# A minibinder at the surface of ribosomal protein uS8

The starting design is an 87-residue helical minibinder that rests mainly its second and fourth helices against its target, the bacterial small ribosomal subunit protein uS8.

Target sequence: MAFIIDPIADMLTRIKNAVKRKHKNVAFPYSNIKERILEIMAKEGFIVGYTIEGNGVEKTLVVELKYKGSTSAIFDLKRVSKPSLRVYVSANEVPNVLNGFGLAIISTSKGLLTDKQARKENIGGEVIAYIW

Starting design: SYHFENLNEKETQVILNEIKRRIEKARVEEDSEEVVEMLHALLPFLTRSQKKEILAFARRIIKQNGGAEYLEPIDIFADRLERRLNQ

This is the structural model for those sequences.
């Protein structure tokens, strides 16, 4: 059985590939952190939304991708902090992605926040991903 | 691929005006994709006023062309920019 070393990177890659292929949906195994990321992406307008299907070890996140015509609402996604090299920032070092055009997802003691939310809360954390 | 460094507001405006010209001249999706690449590279240098300027310009050109399919990359860019300006 193959092991996924970076499940977050795996999710982002599957989304990126599905967007390139213009798929309506993309699915992958459930985890709490994946759902937290998808909640942010839906709220910020990158995806239509997601559903959870199945139970137990078969539990699956199913993401409905967002397009206008054939053009995706997602221009790109980048995994930042990796198991091989974690990236942490203090509150005043929280990144500003493309001068506010994009966002960063920050894992903090208060949960997953966007860069804007993290600055508002004056809290730092682990930089999970950039999305734009 | 576009890369800009150390632009002041005047220099940024010159490039923004060139982007506007390219939006007007766009006729195929690849033209619009290149415009978006230029905009992504220029974004770090845009003032809020310049962001509002390009948003209004893009909306006008898209409306004038009936929301033509080849302009969709610019239309998506404009939607995102507007959302961010309103936050």
């Amino acid at each position: 059985m193959a092991f996924i070393i970076d499940p977050i990177a795996d999710m982002l890659t599957r989304i990126k590939n599905a967007v390139k292929r213009k798929h309506k949906n993309v699915a992958f195994p459930y985890s709490n952190i994946k759902e937290r990321i998808l909640e942010i992406m839906a709220k910020e307008g990158f995806i239509v939304g997601y559903t959870i299907e199945g139970n137990g070890v078969e539990k699956t996140l199913v993401v409905e991708l967002k397009y206008k015509g054939s053009t995706s609402a997602i221009f790109d996604l980048k995994r930042v902090s990796k198991p091989s090299l974690r990236v942490y920032v203090s509150a005043n070092e929280v990144p500003n992605v493309l001068n506010g055009f994009g966002l960063a997802i920050i894992s903090t003691s208060k949960g997953l926040l966007t860069d804007k939310q993290a600055r508002k809360e004056n809290i730092g954390g682990e930089v999970i991903a950039y999305i734009w | 691929s576009y890369h800009f460094e150390n632009l002041n507001e005047k220099e940024t405006q010159v490039i923004l005006n060139e982007i506007k010209r390219r939006i007007e001249k766009a006729r195929v999706e690849e033209d619009s994709e290149e415009v978006v690449e230029m905009l992504h590279a220029l974004l770090p240098f845009l003032t809020r006023s310049q962001k509002k300027e390009i948003l209004a310009f893009a909306r006008r050109i898209i409306k004038q062309n009936g929301g033509a399919e080849y302009l969709e990359p610019i239309d998506i860019f404009a939607d995102r920019l507007e959302r961010r300006l309103n936050q």

The binder covers the target's Phe75, Leu98 and Phe101, with polar contacts around them to target Glu44, Lys68 and Asn99. Every structure and binding effect here is a computer prediction, not a measurement. The start serves as the first working design, and all edits are to the binder.

## The aromatic patch and the Asn99 loop

The first step, His40Tyr, changes a helix 2 residue lying against target Phe75 and Phe101. It is predicted to be strongly deleterious and is dropped. No reliable binding pose emerges, perhaps because the larger ring cannot fit.

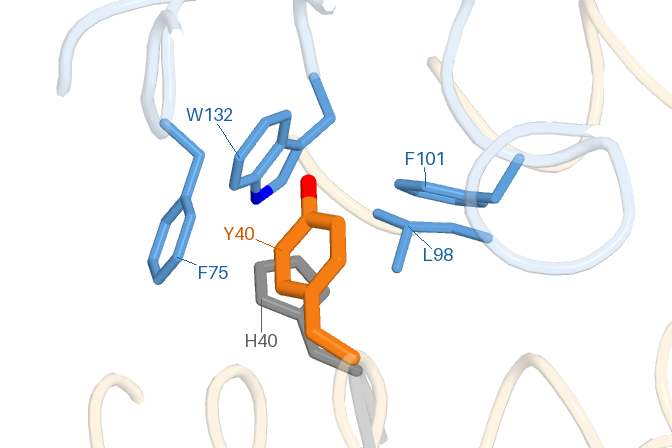
His40Tyr beside target Phe75 and Phe101, with the old side chain gray, the new one orange and target residues blue. Throughout, dashed lines are the polar contacts of just the one model drawn; only those that persist from model to model count as bonds in the text.

Lys51Met replaces a helix 3 lysine that hydrogen-bonds to the backbone of target Asn99. The edit is expected to hurt, so lysine stays. Methionine touches Asn99 but cannot donate that bond, which may cost something in this setting.

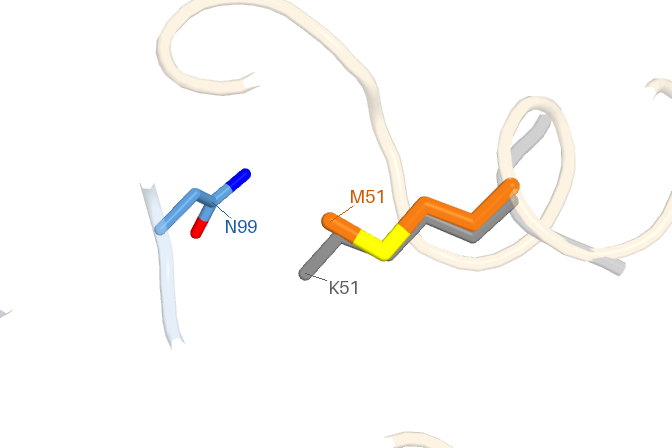
Lys51Met next to target Asn99.

Next come Pro44Val, Leu46Thr and Arg84Ile. The proline grazes target Asn99, the leucine's backbone bonds to it, and the arginine pairs with target Glu44 while resting on Gly100 and Phe101. The set is a predicted loss and is discarded. With the pose uncertain, no single edit can be blamed.

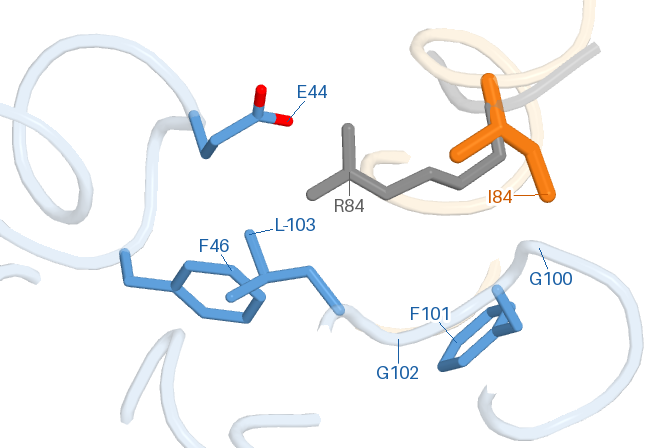
Arg84Ile among target Glu44, Gly100 and Phe101.

## Along helix 4

Lys51Gln, Arg83Glu and Gln87His alter residues that hydrogen-bond to the target: the lysine to Asn99, the arginine to the Lys43 and Glu44 backbone, and the glutamine to Glu44 and Lys116. A large predicted loss rules them out. The binder has no dependable placement, and repulsion between the new glutamate and target Glu44 may contribute.

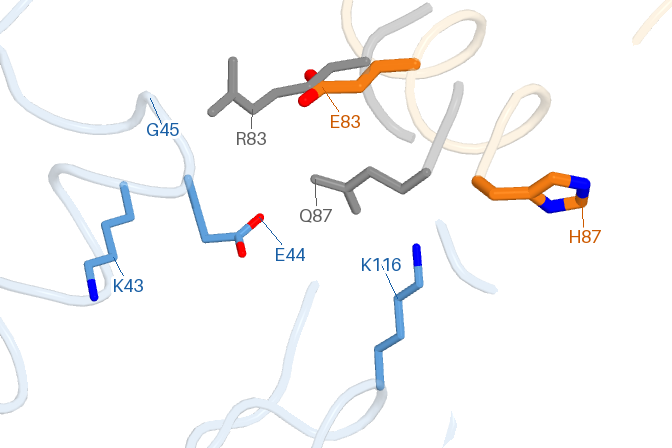
Arg83Glu and Gln87His near target Lys43, Glu44 and Lys116.

Glu72Asp, Asp75Ile and Ile76Glu come together. Binder Glu72 bonds to the target's Ser70 backbone, Asp75 forms a salt bridge with target Lys68, and Ile76 nestles among target Lys68, Thr71, Ala73 and Phe75. The trio is expected to hurt badly and is set aside. No pose is trustworthy, plausibly because a salt bridge disappears while a charge enters a packed site.

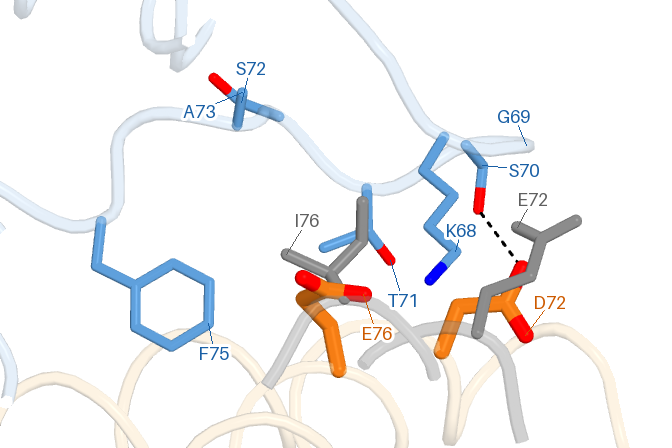
Ile76Glu and Glu72Asp by target Lys68, Ser70 and Phe75.

Arg83Lys exchanges the arginine bonded to the backbone of target Lys43 and Glu44. It is predicted to be neutral, and the working design stands. Lysine leans on Glu44 without those bonds, suggesting that positive charge matters more than exact bonding.

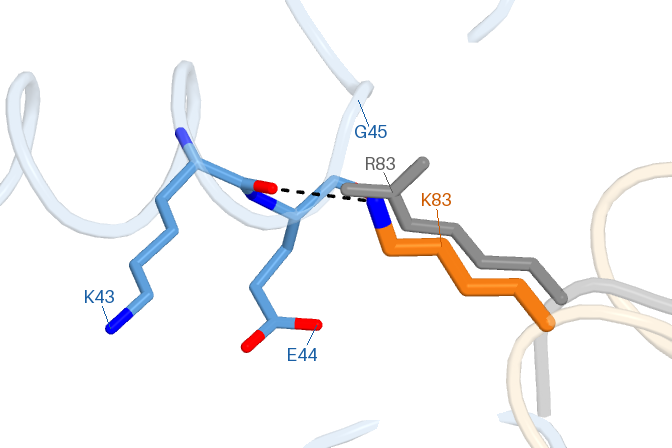
Arg83Lys beside target Lys43 and Glu44.

Phe77Glu replaces a ring that meets target Phe101. The predicted loss is large, so phenylalanine remains. The complex is no longer modelled with confidence, probably because a carboxylate is costly to strip of water against an aromatic surface.

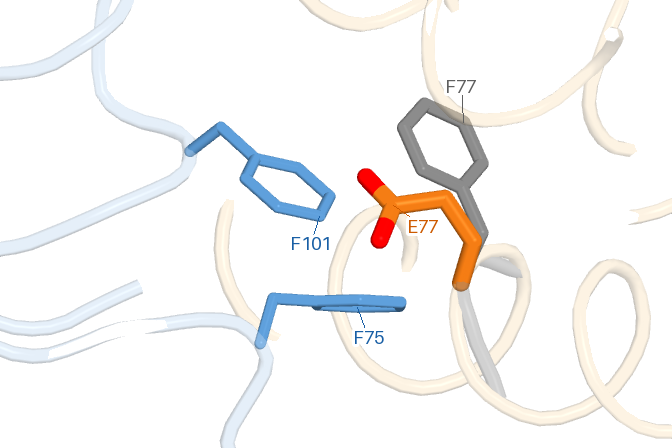
Phe77Glu, laid onto the earlier design's pose, with target Phe75 and Phe101.

Arg84Leu changes the arginine that bridges to target Glu44 and covers Gly100 and Phe101. It is predicted to be deleterious and is not kept. The pose is uncertain, but a wholly nonpolar side chain may suit this partly polar site poorly.

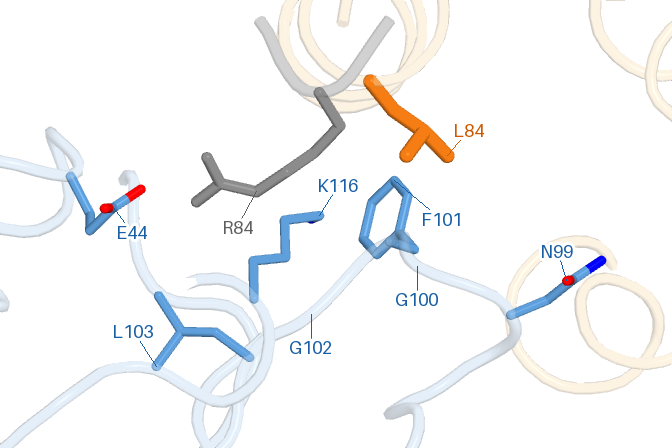
Arg84Leu near target Glu44, Gly100 and Phe101.

Glu72Asp, now alone, shortens the acid bonded to the backbone of target Ser70. This brings a large predicted gain and becomes the working design. Aspartate settles against target Lys68, while binder Glu29 gains a hydrogen bond to Ser70 and binder Asp79 loses its bridge to Lys68. The shorter acid may fit this loop better. Its earlier companions, Asp75Ile and Ile76Glu, therefore probably account for that trio's loss.

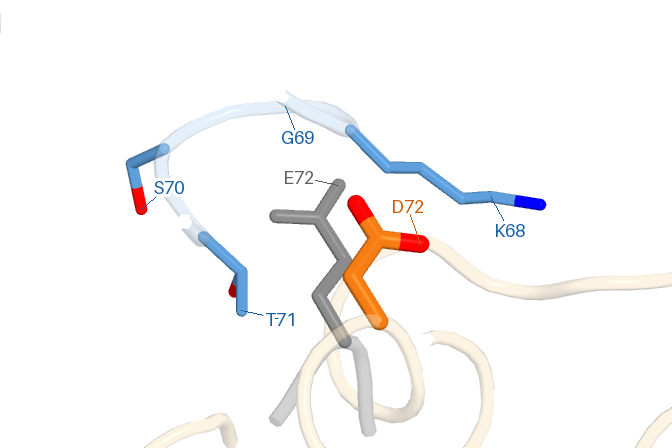
Glu72Asp at the target loop from Lys68 to Thr71.

## Helix 2 and the hydrophobic center

Leu43Ala trims a side chain lying on target Leu98 and Phe101. It is expected to hurt, and leucine is retained. Alanine keeps both contacts and the backbone bond to target Asn99, but presumably buries less nonpolar surface.

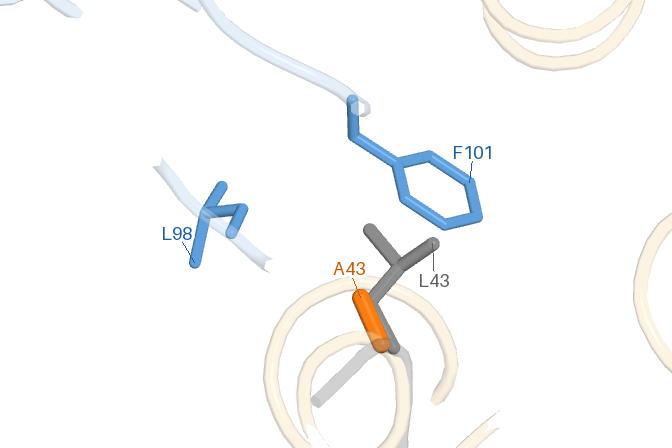
Leu43Ala against target Leu98 and Phe101.

His40Arg replaces a histidine that now touches target Trp132 as well as Phe75 and Phe101. Predicted to be strongly deleterious, it is dropped. Arginine reaches only Phe75. Taken with the tyrosine result, this suggests that the site favors a compact ring.

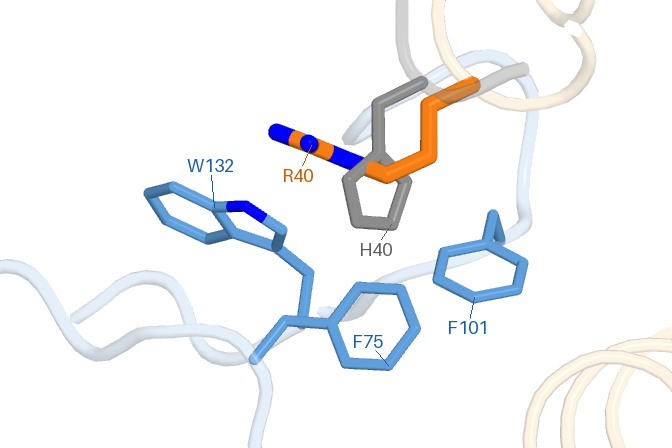
His40Arg among target Phe75, Phe101 and Trp132.

Val36Leu, Pro44Leu and Pro73Phe all add bulk. The valine rests on target Phe75, while Pro44 brushes target Asn99 and Pro73 skims target Thr71 and Phe75. The result is a large predicted loss, and none is kept. The new residues contact target Phe75, Leu98 and Thr71, respectively, but binder His40 parts from target Phe101. The extra volume may disturb the central fit.

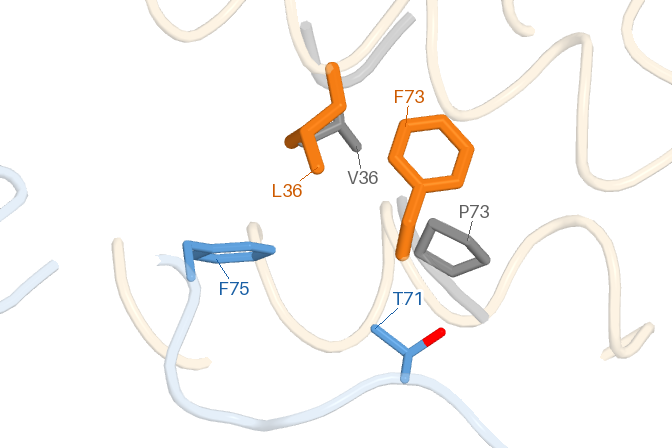
Pro73Phe and Val36Leu by target Thr71 and Phe75.

## The Lys68 and Gly100 loops

Arg84Leu returns with Asp72 in place, again replacing the arginine that touches target Glu44, Gly100 and Phe101. It is expected to hurt greatly and is rejected. Leucine retains only Gly100, and binder Leu81 loses contact with Phe101. Leucine's inability to make polar contacts here may be the reason.

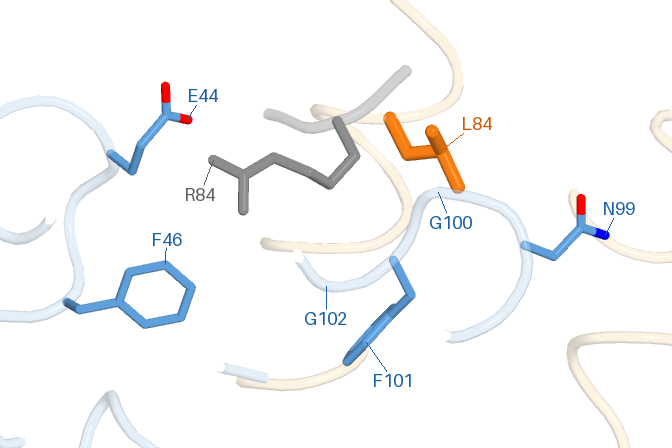
Arg84Leu with target Glu44, Gly100 and Phe101.

Ile76Val takes one carbon from a side chain touching target Lys68, Thr71 and Phe75. It is predicted to be beneficial and joins the working design. Valine has the same neighbors, so the contacts do not explain the gain.

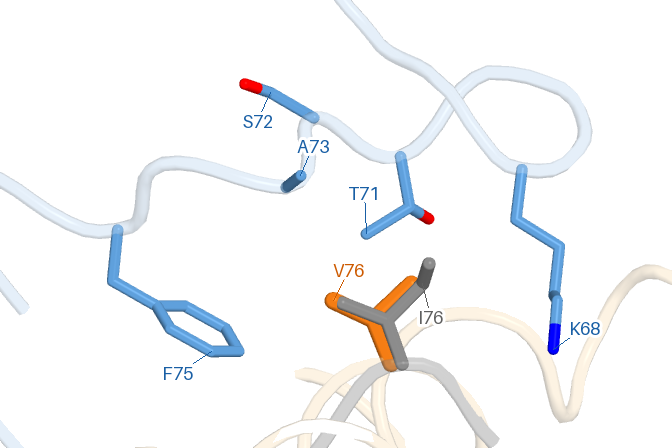
Ile76Val among target Lys68, Thr71 and Phe75.

The next step combines Leu46Met, Lys51Met and Arg84Thr. The leucine and lysine hydrogen-bond to target Asn99, and the arginine meets target Glu44 and Phe101. Together the edits are expected to help, and all are carried forward. Met46 preserves the backbone bond, Met51 lies against target Asn99, and Thr84 bonds to the target's Gly100 backbone while touching Phe101. Binder Arg83 takes over the salt bridge to Glu44.

Threonine's hydroxyl may supply what leucine and isoleucine lacked at position 84, though no edit can be credited separately. Lys51Met was a predicted loss alone, so here it is either outweighed or behaving differently.

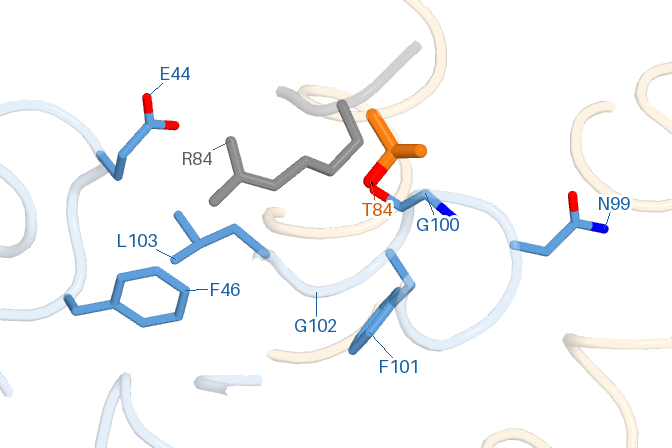
Arg84Thr beside target Glu44, Gly100 and Phe101.

## From Phe101 to the Glu44 edge

Phe77Thr removes a ring that now spans target Phe75 and Phe101. The edit is predicted to be neutral and is not adopted. Threonine still touches Phe101. The ring thus seems dispensable, which points to charge as glutamate's problem here.

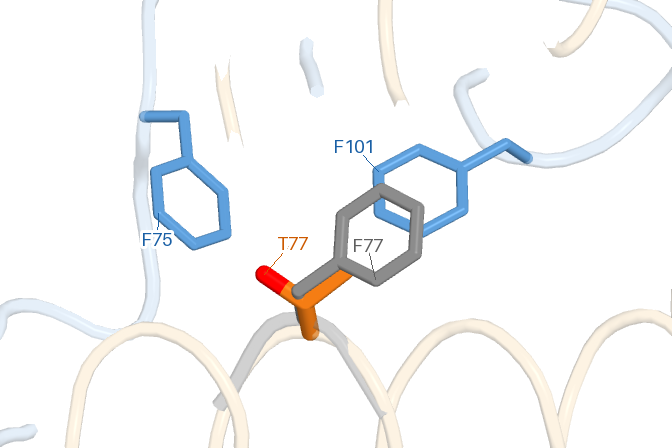
Phe77Thr facing target Phe75 and Phe101.

Met46Ser, Phe77Val and Gln87Glu follow. The methionine's backbone bonds to target Asn99, the ring contacts target Phe75 and Phe101, and the glutamine only grazes target Glu44 and Lys116. A large predicted loss leaves the working design unchanged. Ser46 keeps its bond, Val77 touches only target Phe101, and Glu87 engages target Lys116 but sits near Glu44. Repulsion between the acids may contribute, as may lost central packing by binder His40 and Leu43.

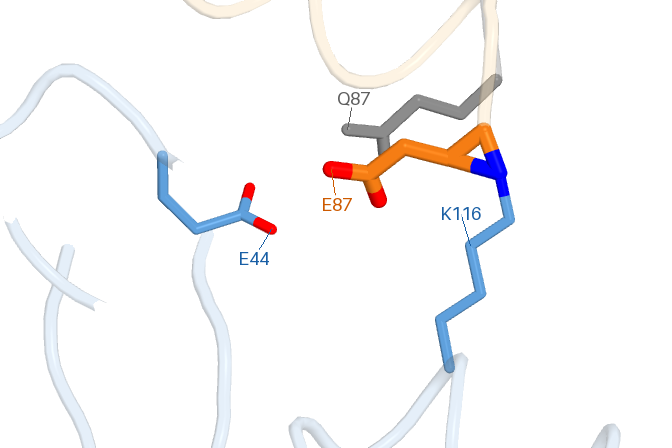
Gln87Glu near target Glu44 and Lys116.

His40Asp, Arg80Met and Arg83Asp alter the histidine on the aromatic patch and both arginines bonded to target Glu44. Binder Arg80 also lies on target Phe46 and Phe101. The combination is predicted to be strongly deleterious and is discarded. No credible pose remains, possibly because one new acid faces aromatic rings and the other a negative charge.

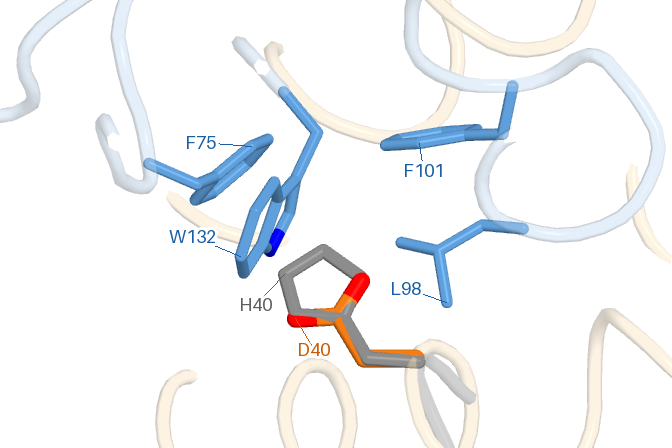
His40Asp, laid onto the earlier design's pose, with target Phe75, Phe101 and Trp132.

## The whole interface

The best design overall carries Leu46Met, Lys51Met, Glu72Asp, Ile76Val and Arg84Thr. It shows a large predicted gain over the start, with a confidently modelled interface.

Final design: SYHFENLNEKETQVILNEIKRRIEKARVEEDSEEVVEMLHALLPFMTRSQMKEILAFARRIIKQNGGAEYLDPIDVFADRLERTLNQ

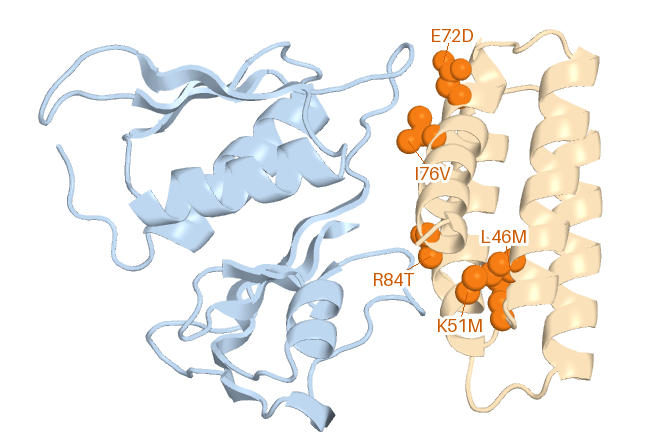
The final complex, with the target pale blue, the binder pale orange and side chains that differ from the start as orange spheres.

Over the target's Phe75, Leu98 and Phe101, the predictions favor a close, uncharged fit, with histidine at binder position 40 and leucine at 43. Position 77 accepts phenylalanine or threonine. At the target's Lys68 loop, they favor a short acid at 72 and valine at 76, alongside the retained Asp75. Near target Glu44 they favor a positive residue at 83. Threonine at 84, bonded to the target's Gly100 backbone, is favored in company with methionines at 46 and 51.

The predictions argue against acids facing the aromatic patch or target Glu44, larger side chains at 40, leucine at 84, and bulk added jointly at 36, 44 and 73.